Client: What chemical problem does this site on the Nocardia YokE-like PH domain-containing protein pose?

Consultant: It mixes greasy and polar surfaces. Aromatic side chains need covering, while nearby arginines, hydroxyls and loop backbone need polar partners. Every structure and binding effect here is computed, not measured.

Client: The target is: MAFRKSTIQKQLAEKLAEFAPPGEQMQLAFQAITGPSPWVDDLPYVRFAMLFVRKYYFVVLTNTSVVIVEANKWSGRPASLVCAEHFSTAVFTEMKINPLWSKVYYRMPHTGAPERLNVHRRWREELDALVSRLPQLANLAA

The starting minibinder is: SESMRRFEEMMERFMEAFQRRFAERLRSGSSGPMTPEDVEEFFEELEKFKQLFASMLLREGDEEYSESARFVMERFEEMYWFFKSLMEALRRRA

Co-folded model of the target and the binder:
Amino acid sequence: MAFRKSTIQKQLAEKLAEFAPPGEQMQLAFQAITGPSPWVDDLPYVRFAMLFVRKYYFVVLTNTSVVIVEANKWSGRPASLVCAEHFSTAVFTEMKINPLWSKVYYRMPHTGAPERLNVHRRWREELDALVSRLPQLANLAA
Amino acid sequence: SESMRRFEEMMERFMEAFQRRFAERLRSGSSGPMTPEDVEEFFEELEKFKQLFASMLLREGDEEYSESARFVMERFEEMYWFFKSLMEALRRRA
């Protein structure tokens, strides 16, 4: 479940102000959850196990960077900066837009490993905006 | 707010304790080694956290945090259903 987008934008702007240099501006943000397809959560006991395994991220695009902020899984509020990466070095390895749950693989700069990010239909406008802003994604989404 | 942050910390500690206590049990068998008494204990603790959260909402005026409140209640409902279902399954086996 996600908050109203205006509340999320306000909370993220406040959190980013703690870390970002002056002049950094949030251009878009969307929520993503990690781990396997959310469809597996319909299996017995899998839903509960996923409470421990899945992380909730906000993917934020600023005027210069891709920023990953982890949400508290109990309150849904932005909690901590995971990483920030300038557009020139950011790497996405796979993307597929689906009717309900889209997937995006983003190589996390602190681990060097692709992370599967599941993005709910609610955030489709922001996901489309990300693709428009980062041309590398257009080829992956095709 | 400080109340929401304290709640977040308490929920995290609760789930860490649950994970430590039952992680091997969840991997080792179909129903795991959990007893009905273990499940009742976590169910009772969950009810305490739910009541604490409800009292925080009354104190905070709730308007600023209404969206966080809904998110938190959904997490409680998911955990409540899991523990209730597990407890019923364990009772049927006895």

How do they meet?

Consultant: Through binder helices 1 and 3. Binder Met11, Met15, Phe18, Phe71 and Phe82 cover a patch including the target's helical Phe48 and Phe52 and its loop residue Trp74. Binder Glu8 engages target Ser75 and Arg77. Each trial is compared with the parent, the best design so far.

Client: What does the binder edit Arg75Lys do in the first trial?

Consultant: Predicted binding is stronger. On helix 3, arginine simply rests against target Trp74. Lysine keeps that contact and adds hydrogen bonds to target Tyr56 and the Lys73 backbone, suggesting that its compact charged tip fits better. The edit is carried forward.

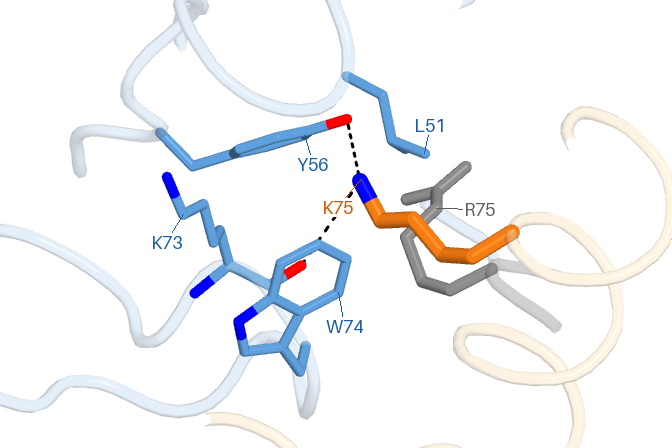
Arg75Lys beside target Tyr56, Lys73 and Trp74, with the old side chain gray, the new one orange and target residues blue. Here and below, any dashes link polar atoms that lie close in one sampled model; only those that persist from model to model count as bonds in the text.

Client: And Met4Phe/Gln19Lys/Phe22Val/Lys75Gln?

Consultant: This is predicted to bind worse, so the parent stays. In the parent, helix 1 residues Met4, Gln19 and Phe22 touch target Arg77, Phe52 and Phe48, respectively. Removing Lys75's charge or Phe22's ring could matter, but the variant has no reliable placement and no edit is isolated.

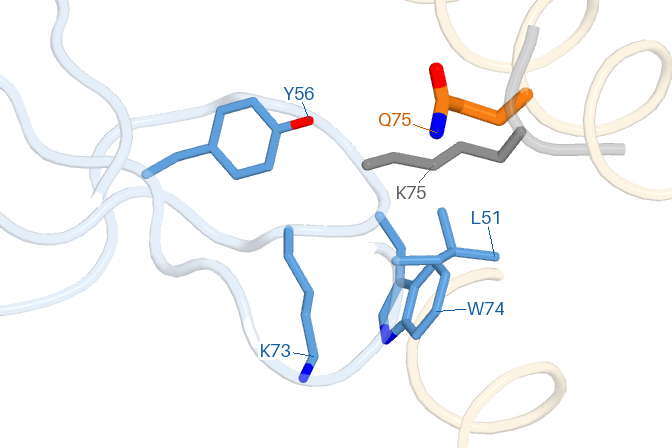
Lys75Gln near target Tyr56, Lys73 and Trp74, with the variant laid onto the earlier pose.

Client: What about Val72Met alone?

Consultant: It is predicted to weaken binding and is dropped. Val72, on helix 3, only grazes target Trp74. A longer side chain might crowd this spot, but the variant's position is too uncertain to show that.

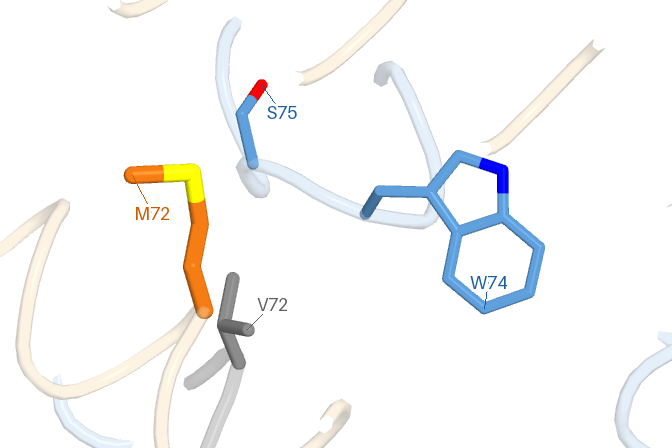
Val72Met near target Trp74 and Ser75.

Client: How does Arg5Gln/Glu67Ala/Lys75Glu/Ser85Thr fare?

Consultant: Predicted binding is far weaker, and the parent stands. There, binder Arg5 brushes target Arg77, Ser85 touches target Pro44, and Glu67 holds target Arg4 by a salt bridge and a backbone hydrogen bond. Alanine can make neither bond, and the charge at binder position 75 is reversed too. With no dependable pose, the cause stays open.

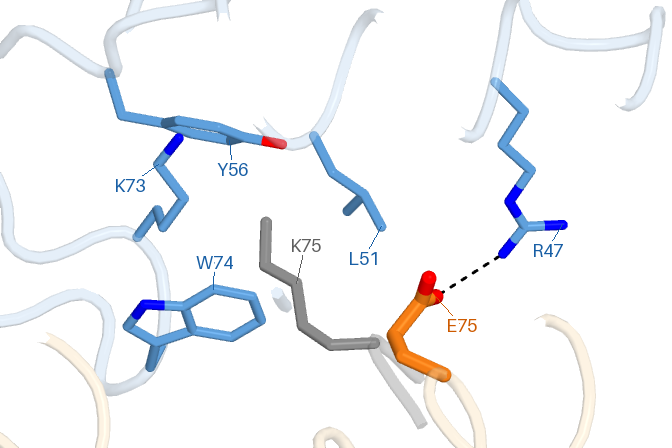
Lys75Glu among target Arg47, Leu51, Tyr56, Lys73 and Trp74.

Client: What happens with Met4Asn/Glu8Gln/Glu67Thr/Glu78Gln?

Consultant: The modelled interface deteriorates sharply, so none is kept. The parent's Met4 and Glu8 meet target Arg77, Glu67 pairs with target Arg4, and Glu78 lies against target Arg47. Stripping so much negative charge from beside arginines may be costly, though no trustworthy pose supports that inference.

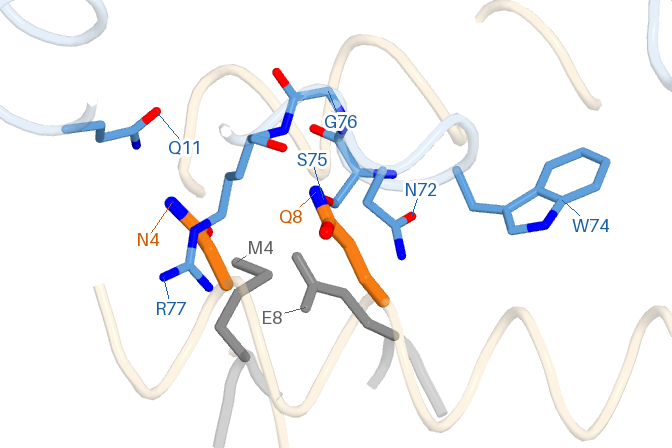
Glu8Gln and Met4Asn near target Asn72, Ser75 and Arg77, with the variant laid onto the earlier pose.

Client: And Glu67Asn by itself?

Consultant: It is predicted to strengthen binding and joins the parent. This helix 3 residue gives up its salt bridge to target Arg4 but still touches target Phe3 and hydrogen bonds to the Arg4 backbone. Binder Met15 also regains contact with target Phe52. A short amide may suit that stretch of backbone better than a long acid.

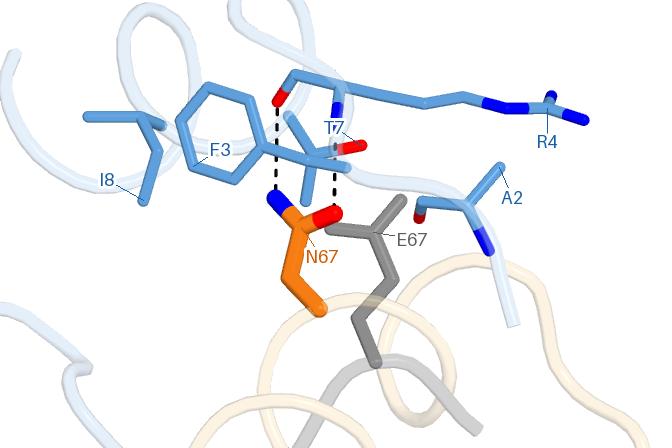
Glu67Asn beside target Phe3, Arg4 and Thr7.

Client: What does Met4Glu/Met15Phe/Arg70Lys/Phe82Leu give?

Consultant: Much weaker predicted binding, leaving the parent unchanged. Binder Met4 normally touches target Arg77, and Arg70 skims the target's N-terminus. Met15 lies against target Phe52 and Trp74, and Phe82 covers target Pro44, Tyr45 and Phe48. Reshaping both hydrophobic residues could spoil the fit, but the variant cannot be placed with confidence.

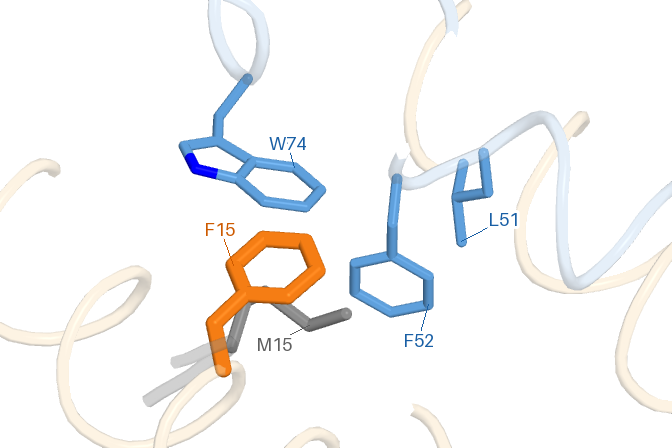
Met15Phe near target Leu51, Phe52 and Trp74, with the variant laid onto the earlier pose.

Client: How about Arg5Asp/Glu78Ile?

Consultant: The modelled interface improves, and both are carried forward. On helix 1, Asp5 forms a salt bridge with target Arg77, which the like-charged arginine only brushed, although binder Glu64 loses its own bridge there. On helix 3, Ile78 keeps glutamate's contacts with target Arg47 and Leu51 and adds Phe48, putting hydrocarbon against a greasy surface. Either edit or both could be responsible.

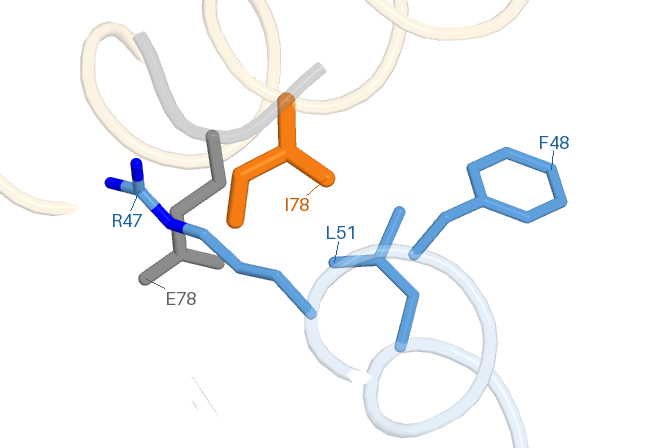
Glu78Ile beside target Arg47, Phe48 and Leu51.

Client: What follows from Arg70Ala?

Consultant: Predicted binding is about the same, so Arg70 stays. On helix 3 it sits near the like-charged target Arg122, whereas alanine just grazes target Met1. Binder Glu63 and Glu64 gain polar contacts, while Ser66 loses its hydrogen bond to the target Ala2 backbone. These shifts may cancel out.

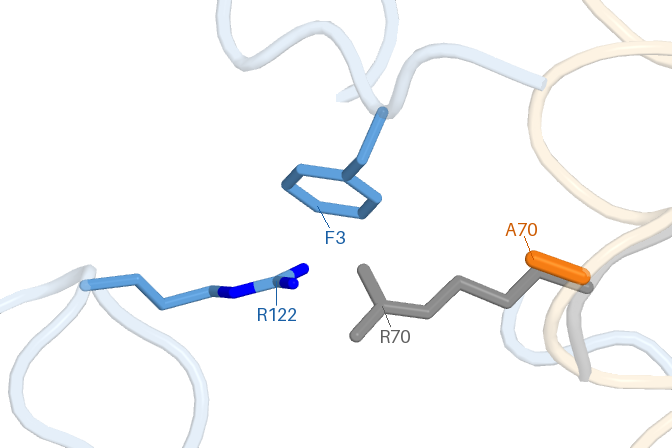
Arg70Ala with target Phe3 and Arg122.

Client: And Gln19Lys alone?

Consultant: The modelled interface is essentially unchanged, and the edit is not kept. Both side chains lean from helix 1 onto target Phe52, so that contact seems indifferent to whether the tip is an amide or a positive charge.

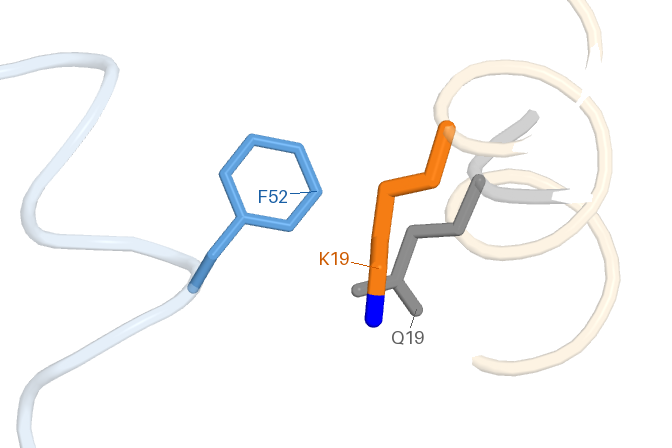
Gln19Lys beside target Phe52.

Client: What about Lys75Glu alone?

Consultant: It is predicted to bind far worse, so lysine remains. Glutamate still touches target Leu51 and Trp74, but loses both the packing and the hydrogen bond with target Tyr56. Since arginine also trails lysine, positive charge alone seems insufficient; lysine's reach and tip geometry probably matter too.

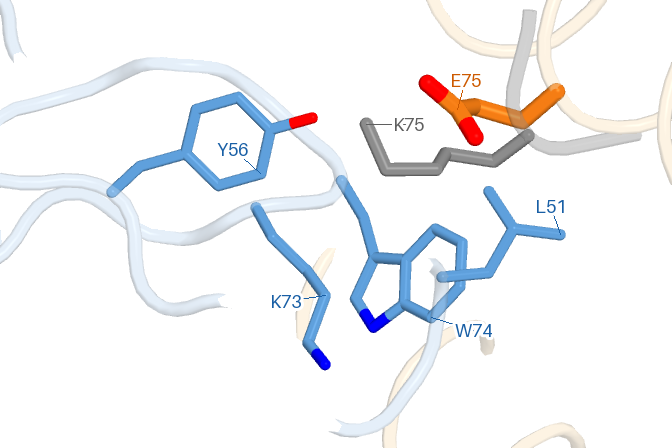
Lys75Glu among target Leu51, Tyr56, Lys73 and Trp74.

Client: How does Met15Phe/Phe18Leu/Ser66Asp/Ile78His compare?

Consultant: Predicted binding is much weaker, and the set is discarded. Binder Phe15 and Leu18 touch the same target aromatics as their predecessors. Asp66 trades contacts with target Met1 and Ala2 for a salt bridge to target Arg4. His78 loses target Phe48 and Leu51 and scarcely reaches Arg47. That lost hydrophobic cover is a plausible cause, but it is not isolated.

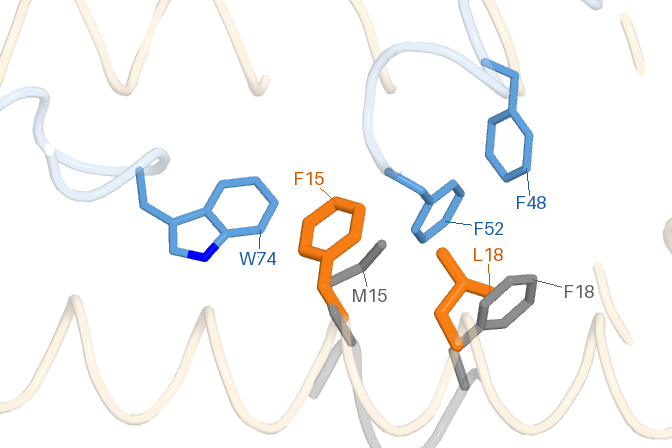
Met15Phe and Phe18Leu against target Phe48, Phe52 and Trp74.

Client: And Gln19Lys/Val39Ala/Met56Arg/Glu64Asp?

Consultant: This is predicted to bind better and becomes the parent. On helix 3, Glu64 only grazed target Thr7 and Gln11, whereas Asp64 hydrogen bonds to Gln11 and forms a salt bridge with target Arg77. Binder Glu63 also gains a hydrogen bond to Thr7. Lys19 still touches target Phe52, and binder positions 39 and 56, on helix 2, make no lasting target contact. Asp64 offers the most visible explanation, though the others may contribute.

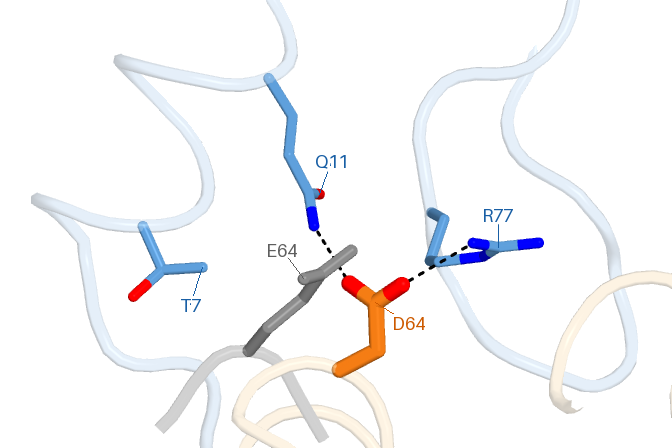
Glu64Asp with target Thr7, Gln11 and Arg77.

Client: What does Glu12Asp/Ser68Gly do?

Consultant: The modelled interface deteriorates, so neither is adopted. Asp12, on helix 1, preserves the hydrogen bond to target Trp74. On helix 3, Ser68 touches target Ser75 and hydrogen bonds to its backbone; glycine loses that bond and makes only glancing contacts. Glycine may also loosen the helix, but the edits are not separated.

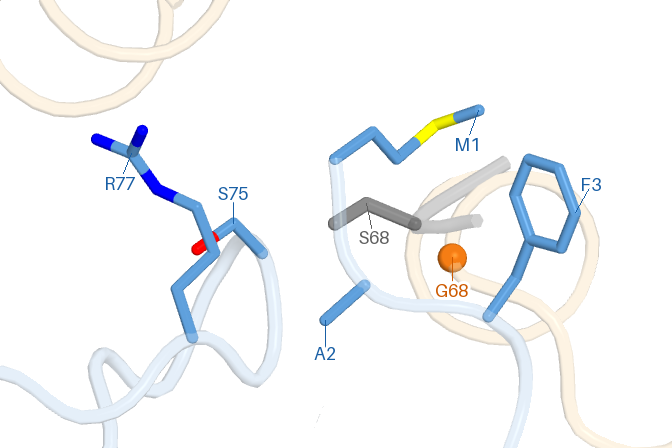
Ser68Gly near target Ala2, Phe3 and Ser75.

Client: What about Met15Leu?

Consultant: Predicted binding holds about level, and methionine stays. Leucine lies against target Phe52 and Trp74 just as methionine does, suggesting that either medium-sized hydrophobic side chain suits this spot.

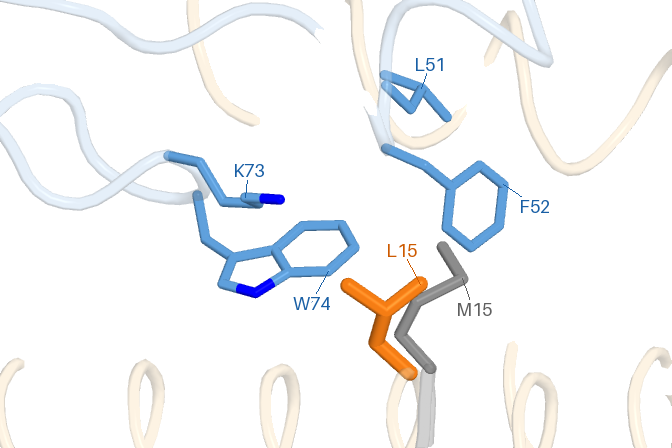
Met15Leu beside target Phe52 and Trp74.

Client: And Asn67Pro?

Consultant: It is predicted to weaken binding greatly and is dropped. Proline touches target Phe3 and Arg4 but loses the hydrogen bond to the Arg4 backbone and the contact with target Thr7. Binder Glu63 and Asp64 lose their hydrogen bonds to target Thr7 and Gln11. Proline lacks a backbone NH and may distort helix 3, which would explain this wider disruption.

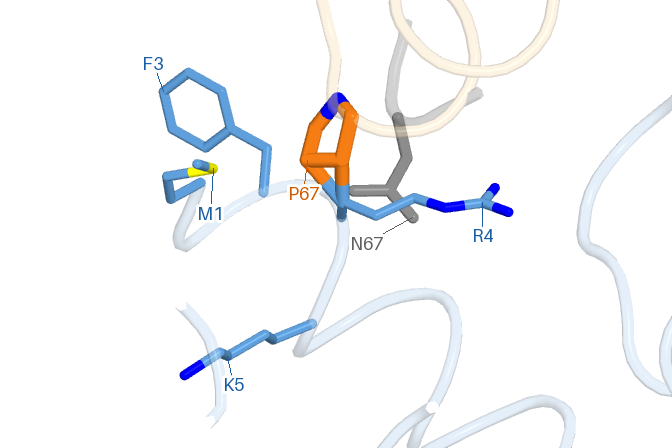
Asn67Pro near target Met1, Phe3 and Arg4, with the old binder laid onto the new pose.

Client: Which design is best overall?

Consultant: The one carrying Arg5Asp/Gln19Lys/Val39Ala/Met56Arg/Glu64Asp/Glu67Asn/Arg75Lys/Glu78Ile. Its predicted binding is far stronger than the starting design's, and its interface is modelled with confidence.

Its sequence is: SESMDRFEEMMERFMEAFKRRFAERLRSGSSGPMTPEDAEEFFEELEKFKQLFASRLLREGDEDYSNSARFVMEKFEIMYWFFKSLMEALRRRA

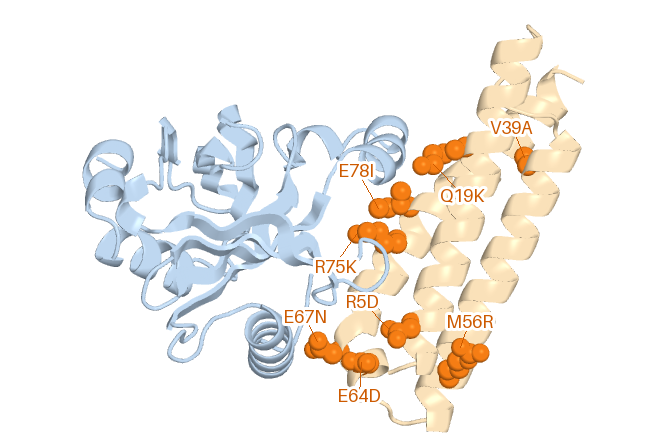
The whole final complex, with the target pale blue, the binder pale orange and side chains that differ from the start as orange spheres.

Client: So what does this target want from a binder?

Consultant: The predictions favor a hydrophobic center with well-fitted polar residues around it. Binder Met11, Phe71 and Met79 surround target Trp74, with methionine or leucine at position 15 also reaching target Phe52. Binder Phe18, Ile78 and Phe82 cover target Phe48.

The clearest single-edit preferences are lysine at binder position 75, bonding to target Tyr56, and asparagine at 67, bonding to the target Arg4 backbone. With less direct support, the predictions favor acids at binder positions 5, 8 and 64 around target Arg77, and serine at 68 against the target Ser75 backbone. Binder positions 19 and 70 tolerate the replacements tried alone.

They disfavor glutamate at binder position 75, proline at 67 and methionine at 72. Glycine at 68, histidine at 78 and phenylalanine at 15 also warrant caution, although each appears only alongside other edits.